# Fitting a nanobody to a PaaI family thioesterase

This site on a PaaI family thioesterase poses a problem of mixed chemistry. Its strands and loops place charged side chains beside aromatic and aliphatic ones, so a binder must cover greasy surface without stranding charges that would otherwise be in water.

Target sequence: MNNLFENDDYCFVCGKSNPIGLKARIWNREGKALIDIKIPREYQGYRGVIHGGILSTLLDEAMIYAASSISAKAVTAKIEVKFLKPVLCEREIVVMGEVVKKKKNWVIAEGRIQYKGEKEDLCKGQALIKIWEA

Starting nanobody: QVQLQESGGGVVGPGGSLRLACAFSGRTDDIDLMAWFRQTPGEERDFVAAINWAGTFTSYGDFVEGRFTITRDNAKNTVNLQMNFLKPEDTADYYCAAIRLFSGGREEYYWGQGTQVTVSS

Predicted starting complex, target first:
Amino acid sequence: MNNLFENDDYCFVCGKSNPIGLKARIWNREGKALIDIKIPREYQGYRGVIHGGILSTLLDEAMIYAASSISAKAVTAKIEVKFLKPVLCEREIVVMGEVVKKKKNWVIAEGRIQYKGEKEDLCKGQALIKIWEA
Amino acid sequence: QVQLQESGGGVVGPGGSLRLACAFSGRTDDIDLMAWFRQTPGEERDFVAAINWAGTFTSYGDFVEGRFTITRDNAKNTVNLQMNFLKPEDTADYYCAAIRLFSGGREEYYWGQGTQVTVSS
């Protein structure tokens, strides 16, 4: 189990070495995480609109990074995503994650996506995340 | 490279308030977040608060307990820390930081010189 959850810089979202990765820049501390990113049209679903799977991936990453700021190891067990409004490619977006409840072996985290500088939620997420010490 | 100058430290009684300011100059186009940390002698720096460049994301250390507020003033190119209901435990050197983020999880911190806050018991 433990050796199966190691980072190797090939993560689809944050890994700098993945040639098709998003190369997200992520900050996390004290149960919160922030991603500033611009998604190019290569990742669109419908014309000009970011694919819902990519939005889900971004929310998952932010929530995992929030959990990882307060635990040694974290893995998503369940994710729920609400798509409130279309999110356009080529626009700067902010993806935020926050731990909202912690127990010994798990956390519940929430996530949000907004255009940079705007306060309207375009997507929301919730995750059940298993945590443990290394 | 970015340069940071803190101000506003001083001596205050328990329950008092202080407002710290951090002025940025130099290169700021790649700074992602601004933050405050504090340090007591012999200890590592403790996270106090952070705010992103746009001012839409904030985070606070657990010990803050709603007593401090971080804000950004774009016109003055400053980040401020309003500290209310100060306790003797808040006595420390307070440092402003600018944070540059890289893919792959690397963070680069640029620090000011610090400003002393003393809460007399």
């Amino acid at each position: 189990m433990n050796n199966l959850f190691e980072n190797d810089d090939y993560c689809f979202v944050c890994g700098k070495s993945n040639p098709i990765g998003l190369k997200a820049r992520i900050w996390n501390r004290e149960g919160k995480a922030l991603i500033d990113i611009k998604i190019p049209r290569e990742y669109q679903g419908y014309r000009g609109v970011i694919h819902g799977g990519i939005l889900s991936t971004l929310l998952d990453e932010a929530m995992i990074y929030a959990a990882s700021s307060i635990s040694a190891k974290a893995v998503t067990a369940k994710i729920e995503v609400k798509f409130l409004k279309p999110v356009l490619c080529e626009r700067e977006i902010v993806v935020m994650g926050e731990v909202v409840k912690k127990k010994k072996n798990w956390v519940i985290a929430e996530g949000r996506i907004q255009y940079k500088g705007e306060k309207e939620d375009l997507c929301k997420g919730q995750a059940l995340i298993k945590i443990w010490e290394a | 490279q970015v340069q940071l100058q803190e101000s506003g430290g001083g001596v205050v009684g328990p329950g008092g308030s202080l407002r710290l300011a951090c002025a940025f100059s130099g290169r700021t186009d790649d700074i992602d977040l601004m933050a405050w940390f504090r340090q007591t002698p012999g200890e590592e720096r403790d996270f106090v608060a952070a705010i992103n460049w746009a001012g839409t994301f904030t985070s606070y250390g657990d010990f803050v307990e709603g007593r401090f507020t971080i804000t950004r003033d774009n016109a003055k190119n400053t980040v401020n820390l309003q500290m209310n209901f100060l306790k003797p435990e808040d006595t420390a050197d307070y440092y402003c930081a600018a944070i540059r983020l890289f893919s792959g999880g690397r963070e680069e911190y640029y620090w000011g010189q610090g400003t002393q806050v003393t809460v007399s018991s």

All structures and outcomes here are computed, not measured. Numbering is sequential along each chain, not by an antibody scheme. Every substitution is in the nanobody, and each mutant is compared with the template, the best design so far.

## R106→E

What does reversing a charge in CDR3 do?

Prediction: A gain, and this mutant becomes the template. R106 has no lasting contact, whereas E106 forms a salt bridge with target K16, the likely source of the benefit. Binder S59 also gains a hydrogen bond to the backbone of target R29.

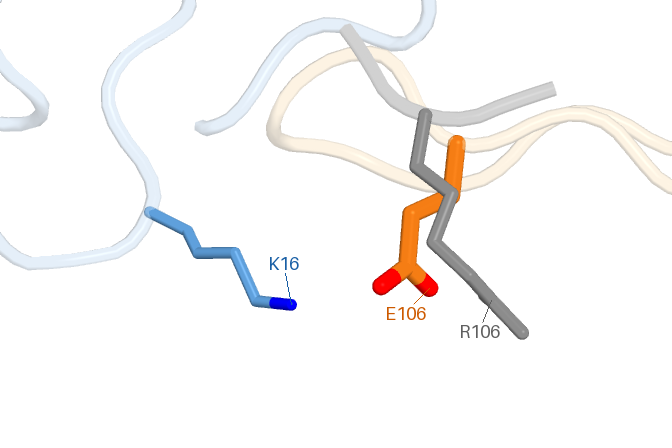
R106→E near target K16, with the old side chain gray, the new one orange and target residues blue. Each close-up shows one of several predicted models, with close polar atoms joined by dashes; the text goes by what most predictions agree on, which may be fewer bonds.

## A50→G and S103→A

What follows from trimming side chains in CDR2 and CDR3?

Prediction: A large loss. A50 rests against target W27, a contact glycine gives up, while position 103 still meets target K23. The missing methyl group is a plausible cause, though neither substitution is tested alone.

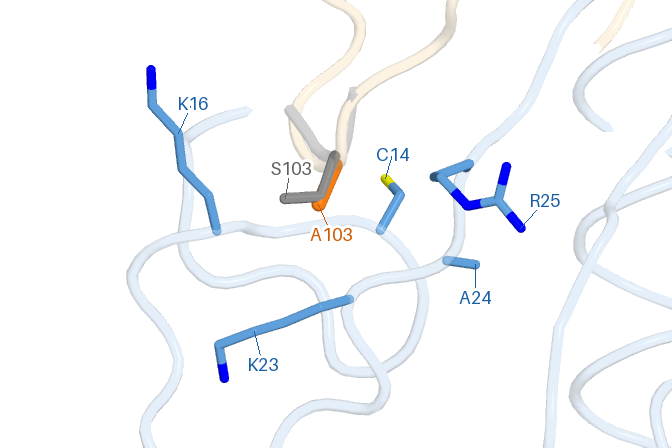
S103→A with target K16, K23 and R25.

## F57→Y, T58→V and I99→S

How does moving hydroxyl groups around CDR2 and CDR3 fare?

Prediction: The calculation strongly disfavors it and finds no reliable binding mode. In the template, F57 nestles among target W27, K32, A33, L34 and M96, T58 makes a backbone hydrogen bond to target K32, and I99 grazes W27. A hydroxyl may suit the largely nonpolar surroundings of F57 poorly.

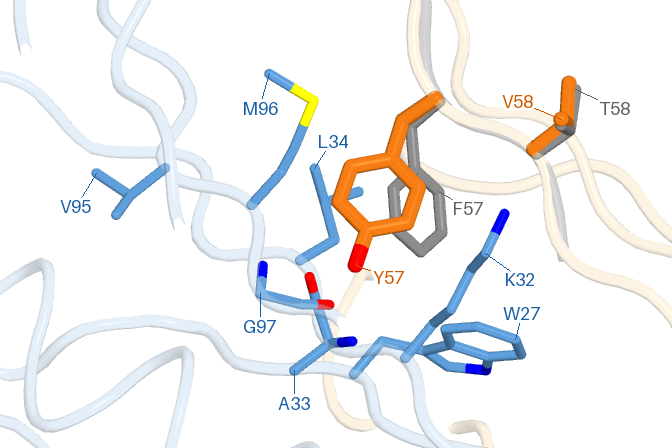
F57→Y and T58→V laid onto the earlier pose, near target W27, K32, L34 and M96.

## A50→G and G104→F

Can one position shed a methyl while another gains a ring?

Prediction: The modelled interaction gets much weaker, and its geometry is uncertain. Template A50 touches target W27, and G104 shares a backbone hydrogen bond with target C14. Phenylalanine could crowd that close approach, but A50→G is also suspect.

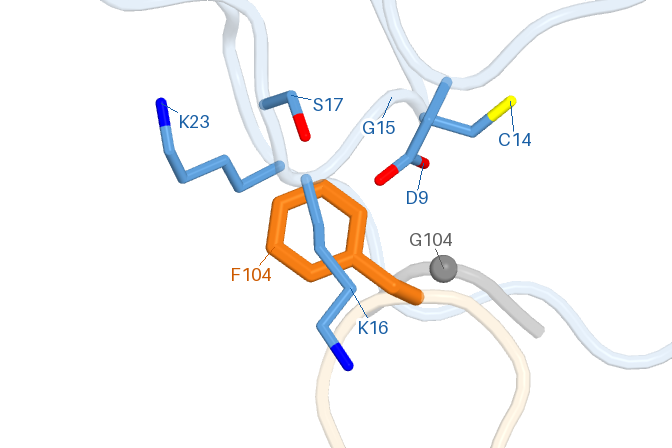
G104→F laid onto the earlier pose, near target D9, C14 and K16.

## L33→N, A50→R and G104→L

What happens with a substitution in each CDR?

Prediction: Affinity is expected to fall sharply, and no dependable complex emerges. Template L33 covers target W27 and L34, and A50 also meets W27, so an amide and a long cation may spoil this hydrophobic patch. Leucine meanwhile adds bulk where G104 bonds to target C14.

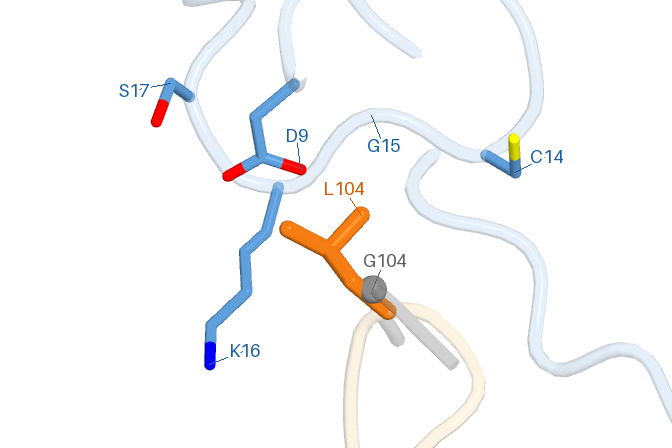
G104→L laid onto the earlier pose, near target D9, C14 and K16.

## A50→S, F57→Y and S103→V

What about two extra hydroxyls in CDR2 and a branched residue in CDR3?

Prediction: A large loss, with the binder's placement unresolved. A50 and F57 both lie against target W27 in the template, and burying new hydroxyls there could be costly. The effect of valine, where S103 meets target K23, cannot be separated.

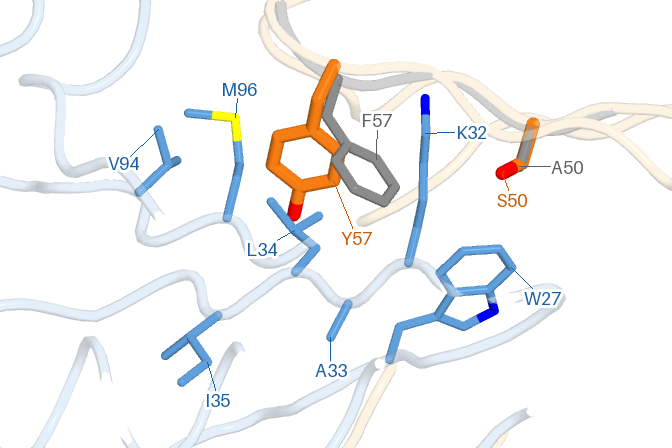
F57→Y and A50→S laid onto the earlier pose, near target W27, L34 and M96.

## F102→Y

Does adding a hydroxyl to this CDR3 ring matter?

Prediction: Essentially no change, so the template stays. Either ring only brushes target R25, suggesting that the hydroxyl has little to gain or disturb.

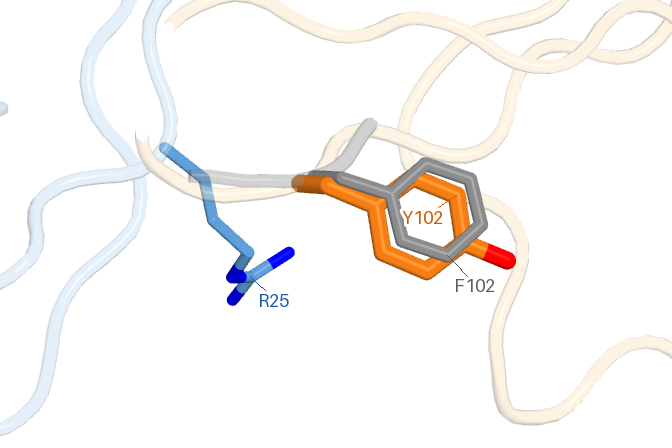
F102→Y beside target R25.

## N52→E and G104→V

How do an acid in CDR2 and a valine in CDR3 combine?

Prediction: The pair is heavily disfavored and yields no trustworthy pose. Template N52 skims target L34, an unpromising neighbor for a charge. Valine may also restrict the backbone shape that lets G104 bond to target C14.

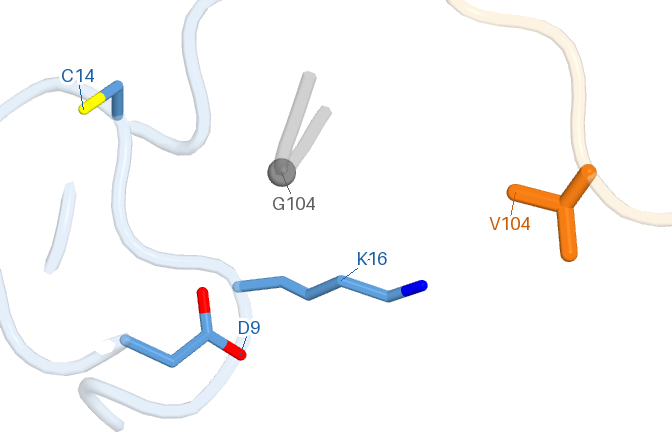
G104→V laid onto the earlier pose, near target D9, C14 and K16.

## T56→Y, L101→E and E107→F

What comes of two new rings and a relocated acid?

Prediction: A steep loss, without a convincing docked structure. In the template, T56 lightly touches target M96, Q114, E118 and K119, and E107 grazes target W27. L101 lies firmly against target R25 and W27, so replacing it with a charge may sacrifice useful packing.

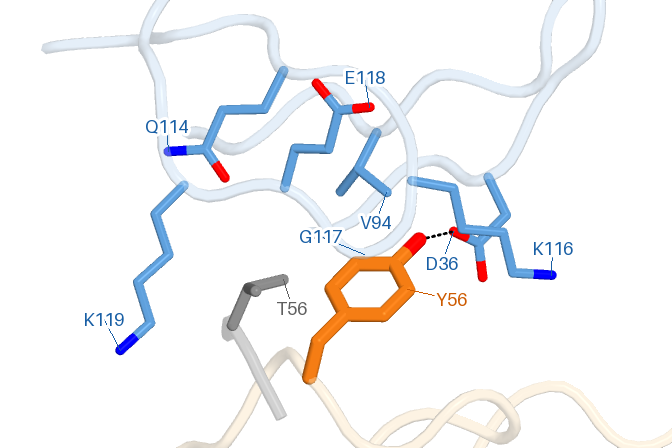
T56→Y with target Q114, E118 and K119.

## L101→I and G104→D

What do a leucine isomer and an added acid do in CDR3?

Prediction: They are expected to reduce affinity greatly, and the pose becomes uncertain. Isoleucine branches nearer the backbone and may not reproduce the fit of L101 on target R25 and W27. Aspartate brings bulk and charge where G104 meets target C14.

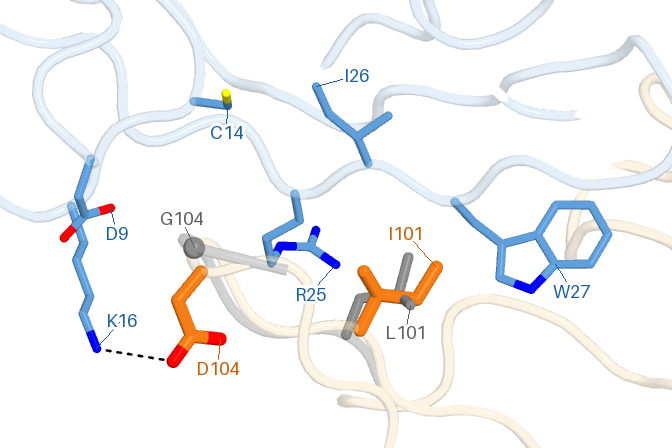
L101→I and G104→D with target C14, R25 and W27.

## T58→Q, F102→Y and S103→W

How do larger side chains in CDR2 and CDR3 fare?

Prediction: The modelled interaction weakens greatly, leaving no settled arrangement. F102→Y, at the edge of target R25, is neutral alone. Suspicion therefore falls on replacing T58, which makes a backbone bond to target K32, or S103, which sits against target K23.

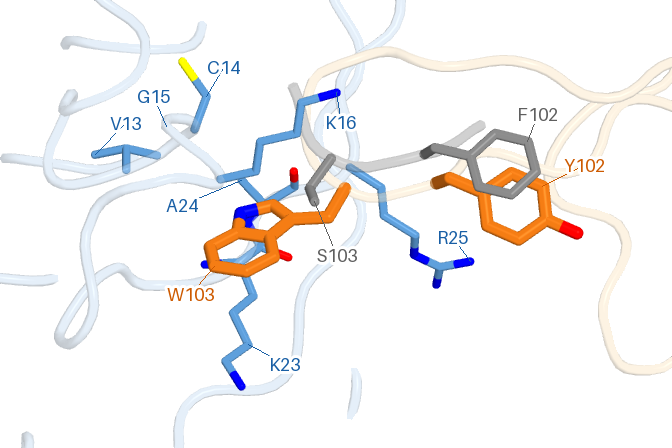
S103→W and F102→Y with target K16, K23 and R25.

## F57→Y and L101→I

What results from conservative substitutions in CDR2 and CDR3?

Prediction: A large loss, with no credible binding mode. Both template residues press on target W27, so small changes of shape or polarity may matter there. Each substitution appears only in strongly disfavored mutants, but never alone.

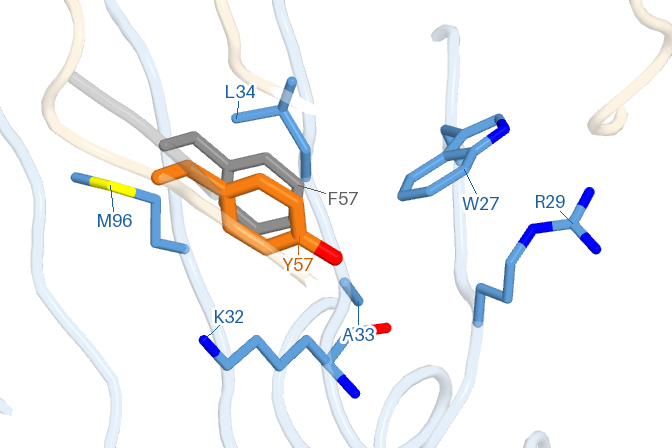
F57→Y with target W27, K32, L34 and M96.

## D32→N and W53→D

What if CDR1 loses an acid and CDR2 gains one?

Prediction: A large gain, giving a new template. D32 forms a salt bridge with target R25 but sits near the like charge of target D36. N32 hydrogen-bonds to D36 instead, plausibly turning repulsion into attraction. W53 has no persistent contact, and D53 just reaches target K116 and G117.

Binder A54 now meets G117, and binder T56 hydrogen-bonds to target R112 and Q114, while G104 loses its bond to target C14. The two substitutions share the credit.

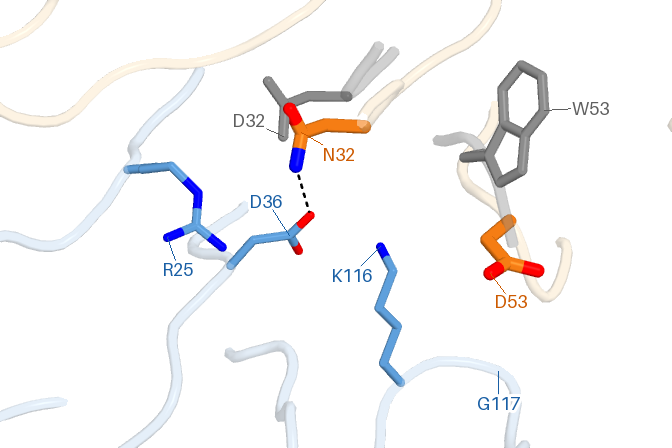
D32→N and W53→D with target R25, D36, K116 and G117.

## A54→V, G104→A and Y109→I

How do three aliphatic substitutions across CDR2 and CDR3 fare?

Prediction: They are expected to enhance affinity, and all are carried forward. V54 extends the contact with target G117 to K119. Where G104 only skims target C14, K16 and A24, A104 bonds backbone to backbone with A24 and packs against target I26 and Y65. Binder S103 and G105 add backbone bonds to I26, and E106 regains its salt bridge with K16.

This reseating of CDR3 seems to outweigh losing the Y109 hydrogen bond and binder F37 contact with target R29, and the S103 contact with target K23.

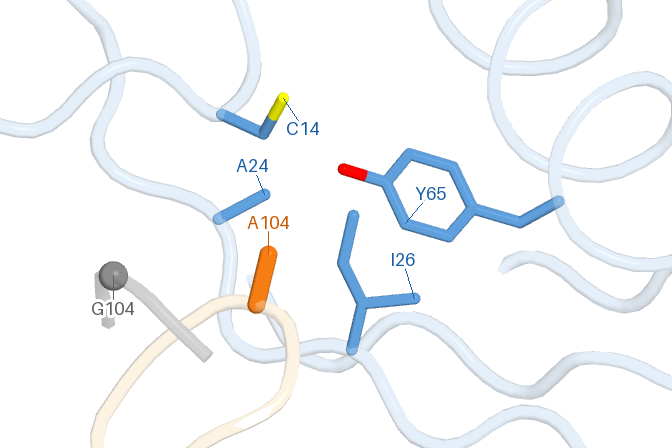
G104→A with target C14, A24, I26 and Y65, the old binder laid onto the new pose.

## S103→N

What does an amide in place of this CDR3 hydroxyl do?

Prediction: The modelled interaction is about the same, and serine stays. Both residues touch target K16 and bond to target I26 through the backbone, which either side chain apparently allows.

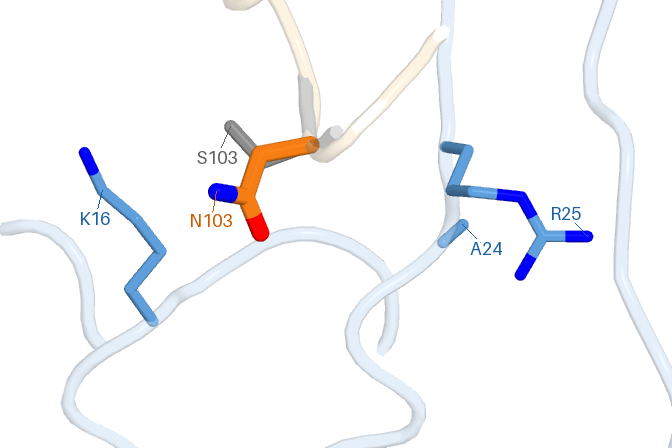
S103→N with target K16, A24 and R25.

## I99→F and S103→E

What do a ring and an acid bring to CDR3?

Prediction: A loss. F99 packs against target W27 and R29, where I99 merely grazes W27. However, E103 meets target K23 instead of K16 and lacks the backbone bond to target I26. Binder A104 shifts to K16, leaving target A24, I26 and Y65. The added packing seemingly cannot pay for displacing the loop.

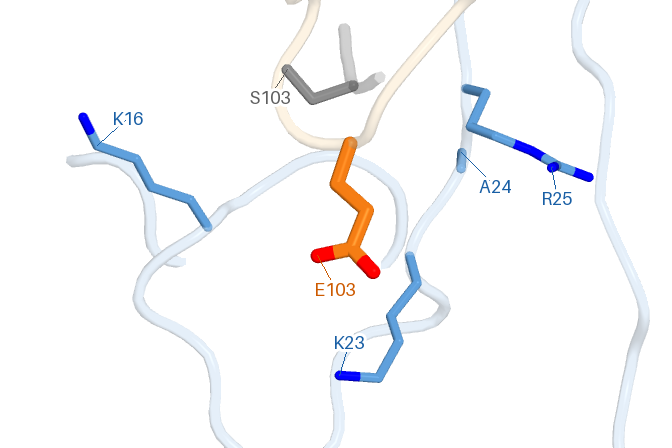
S103→E with target K16, K23 and A24.

## N32→L, L33→M and D53→E

What follows from reshaping CDR1 and lengthening a CDR2 acid?

Prediction: The calculation disfavors this mutant. L32 touches target L34 and D36 but cannot make the hydrogen bond of N32 to D36. M33 keeps the contacts with target W27 and L34, and E53 remains marginal near target K116 and G117. A nonpolar group beside the D36 carboxylate is the likeliest cost.

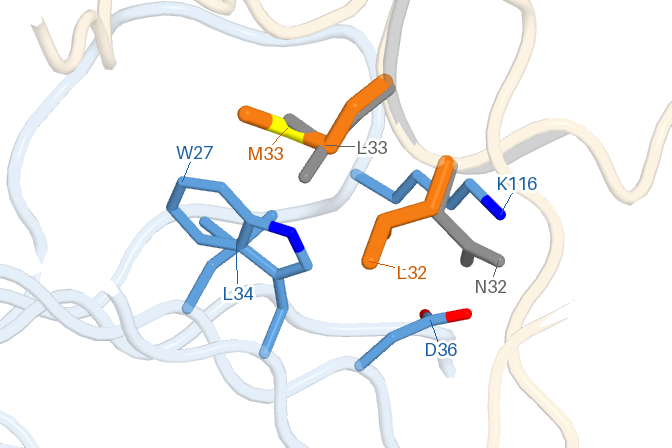
N32→L and L33→M with target W27, L34 and D36.

## L33→Y and S103→V

How do a ring in CDR1 and a valine in CDR3 fare?

Prediction: Affinity is expected to drop sharply. Y33 still meets target W27 and L34, but binder N32 loses its bond to target D36. V103 touches target C14, K16 and K23 without the backbone bond to target I26. Binder V54 moves from target G117 and K119 to K116, and binder D53 pairs with K116 but nears the like charge of D36. Either substitution could drive this rearrangement.

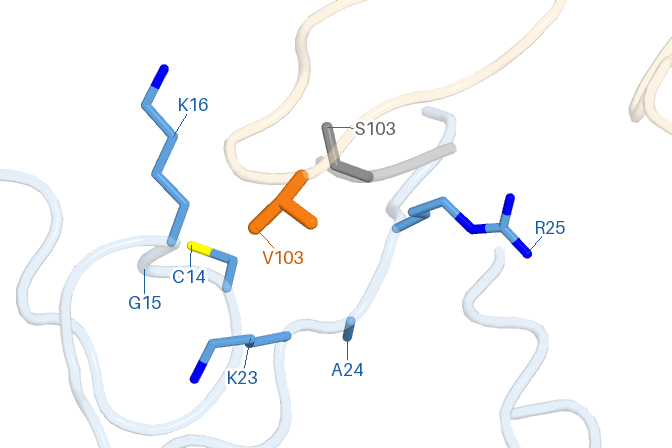
S103→V with target C14, K16 and K23.

## What this target wants from a binder

The best design carries D32→N, W53→D, A54→V, G104→A, R106→E and Y109→I. The calculation favors it strongly over the start and models its interface with confidence.

Final nanobody: QVQLQESGGGVVGPGGSLRLACAFSGRTDDINLMAWFRQTPGEERDFVAAINDVGTFTSYGDFVEGRFTITRDNAKNTVNLQMNFLKPEDTADYYCAAIRLFSAGEEEIYWGQGTQVTVSS

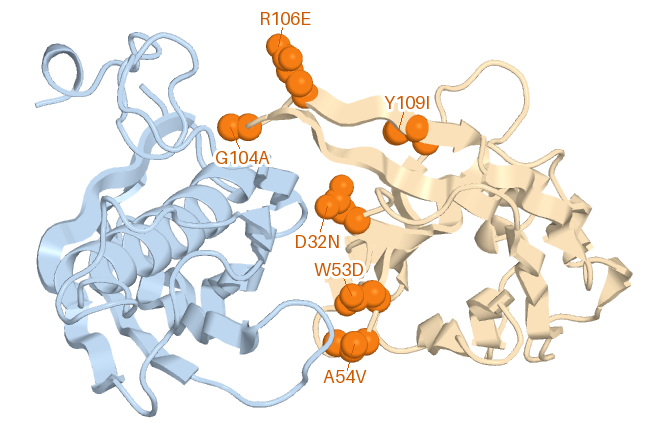
The final complex, target pale blue and binder pale orange, with side chains that differ from the start as orange spheres.

The predictions favor nonpolar cover for target W27 and its neighbors, supplied by binder L33, F47, A50, F57 and L101. Around that patch, they favor a neutral hydrogen-bonding residue at binder position 32 facing target D36, and an acid at 106 facing target K16. Binder V54, T56, T58, S59 and E107 complete the rim with packing, hydrogen bonds and a salt bridge to target R29.

In CDR3, they favor backbone pairing with target A24 and I26, using serine or asparagine at 103, alanine at 104 and glycine at 105.

Mutants that add polarity to the W27 patch, put anything larger than alanine at 104 or break the backbone pairing are disfavored. These warnings come from combined substitutions, so they point to sensitive regions more firmly than to any single residue.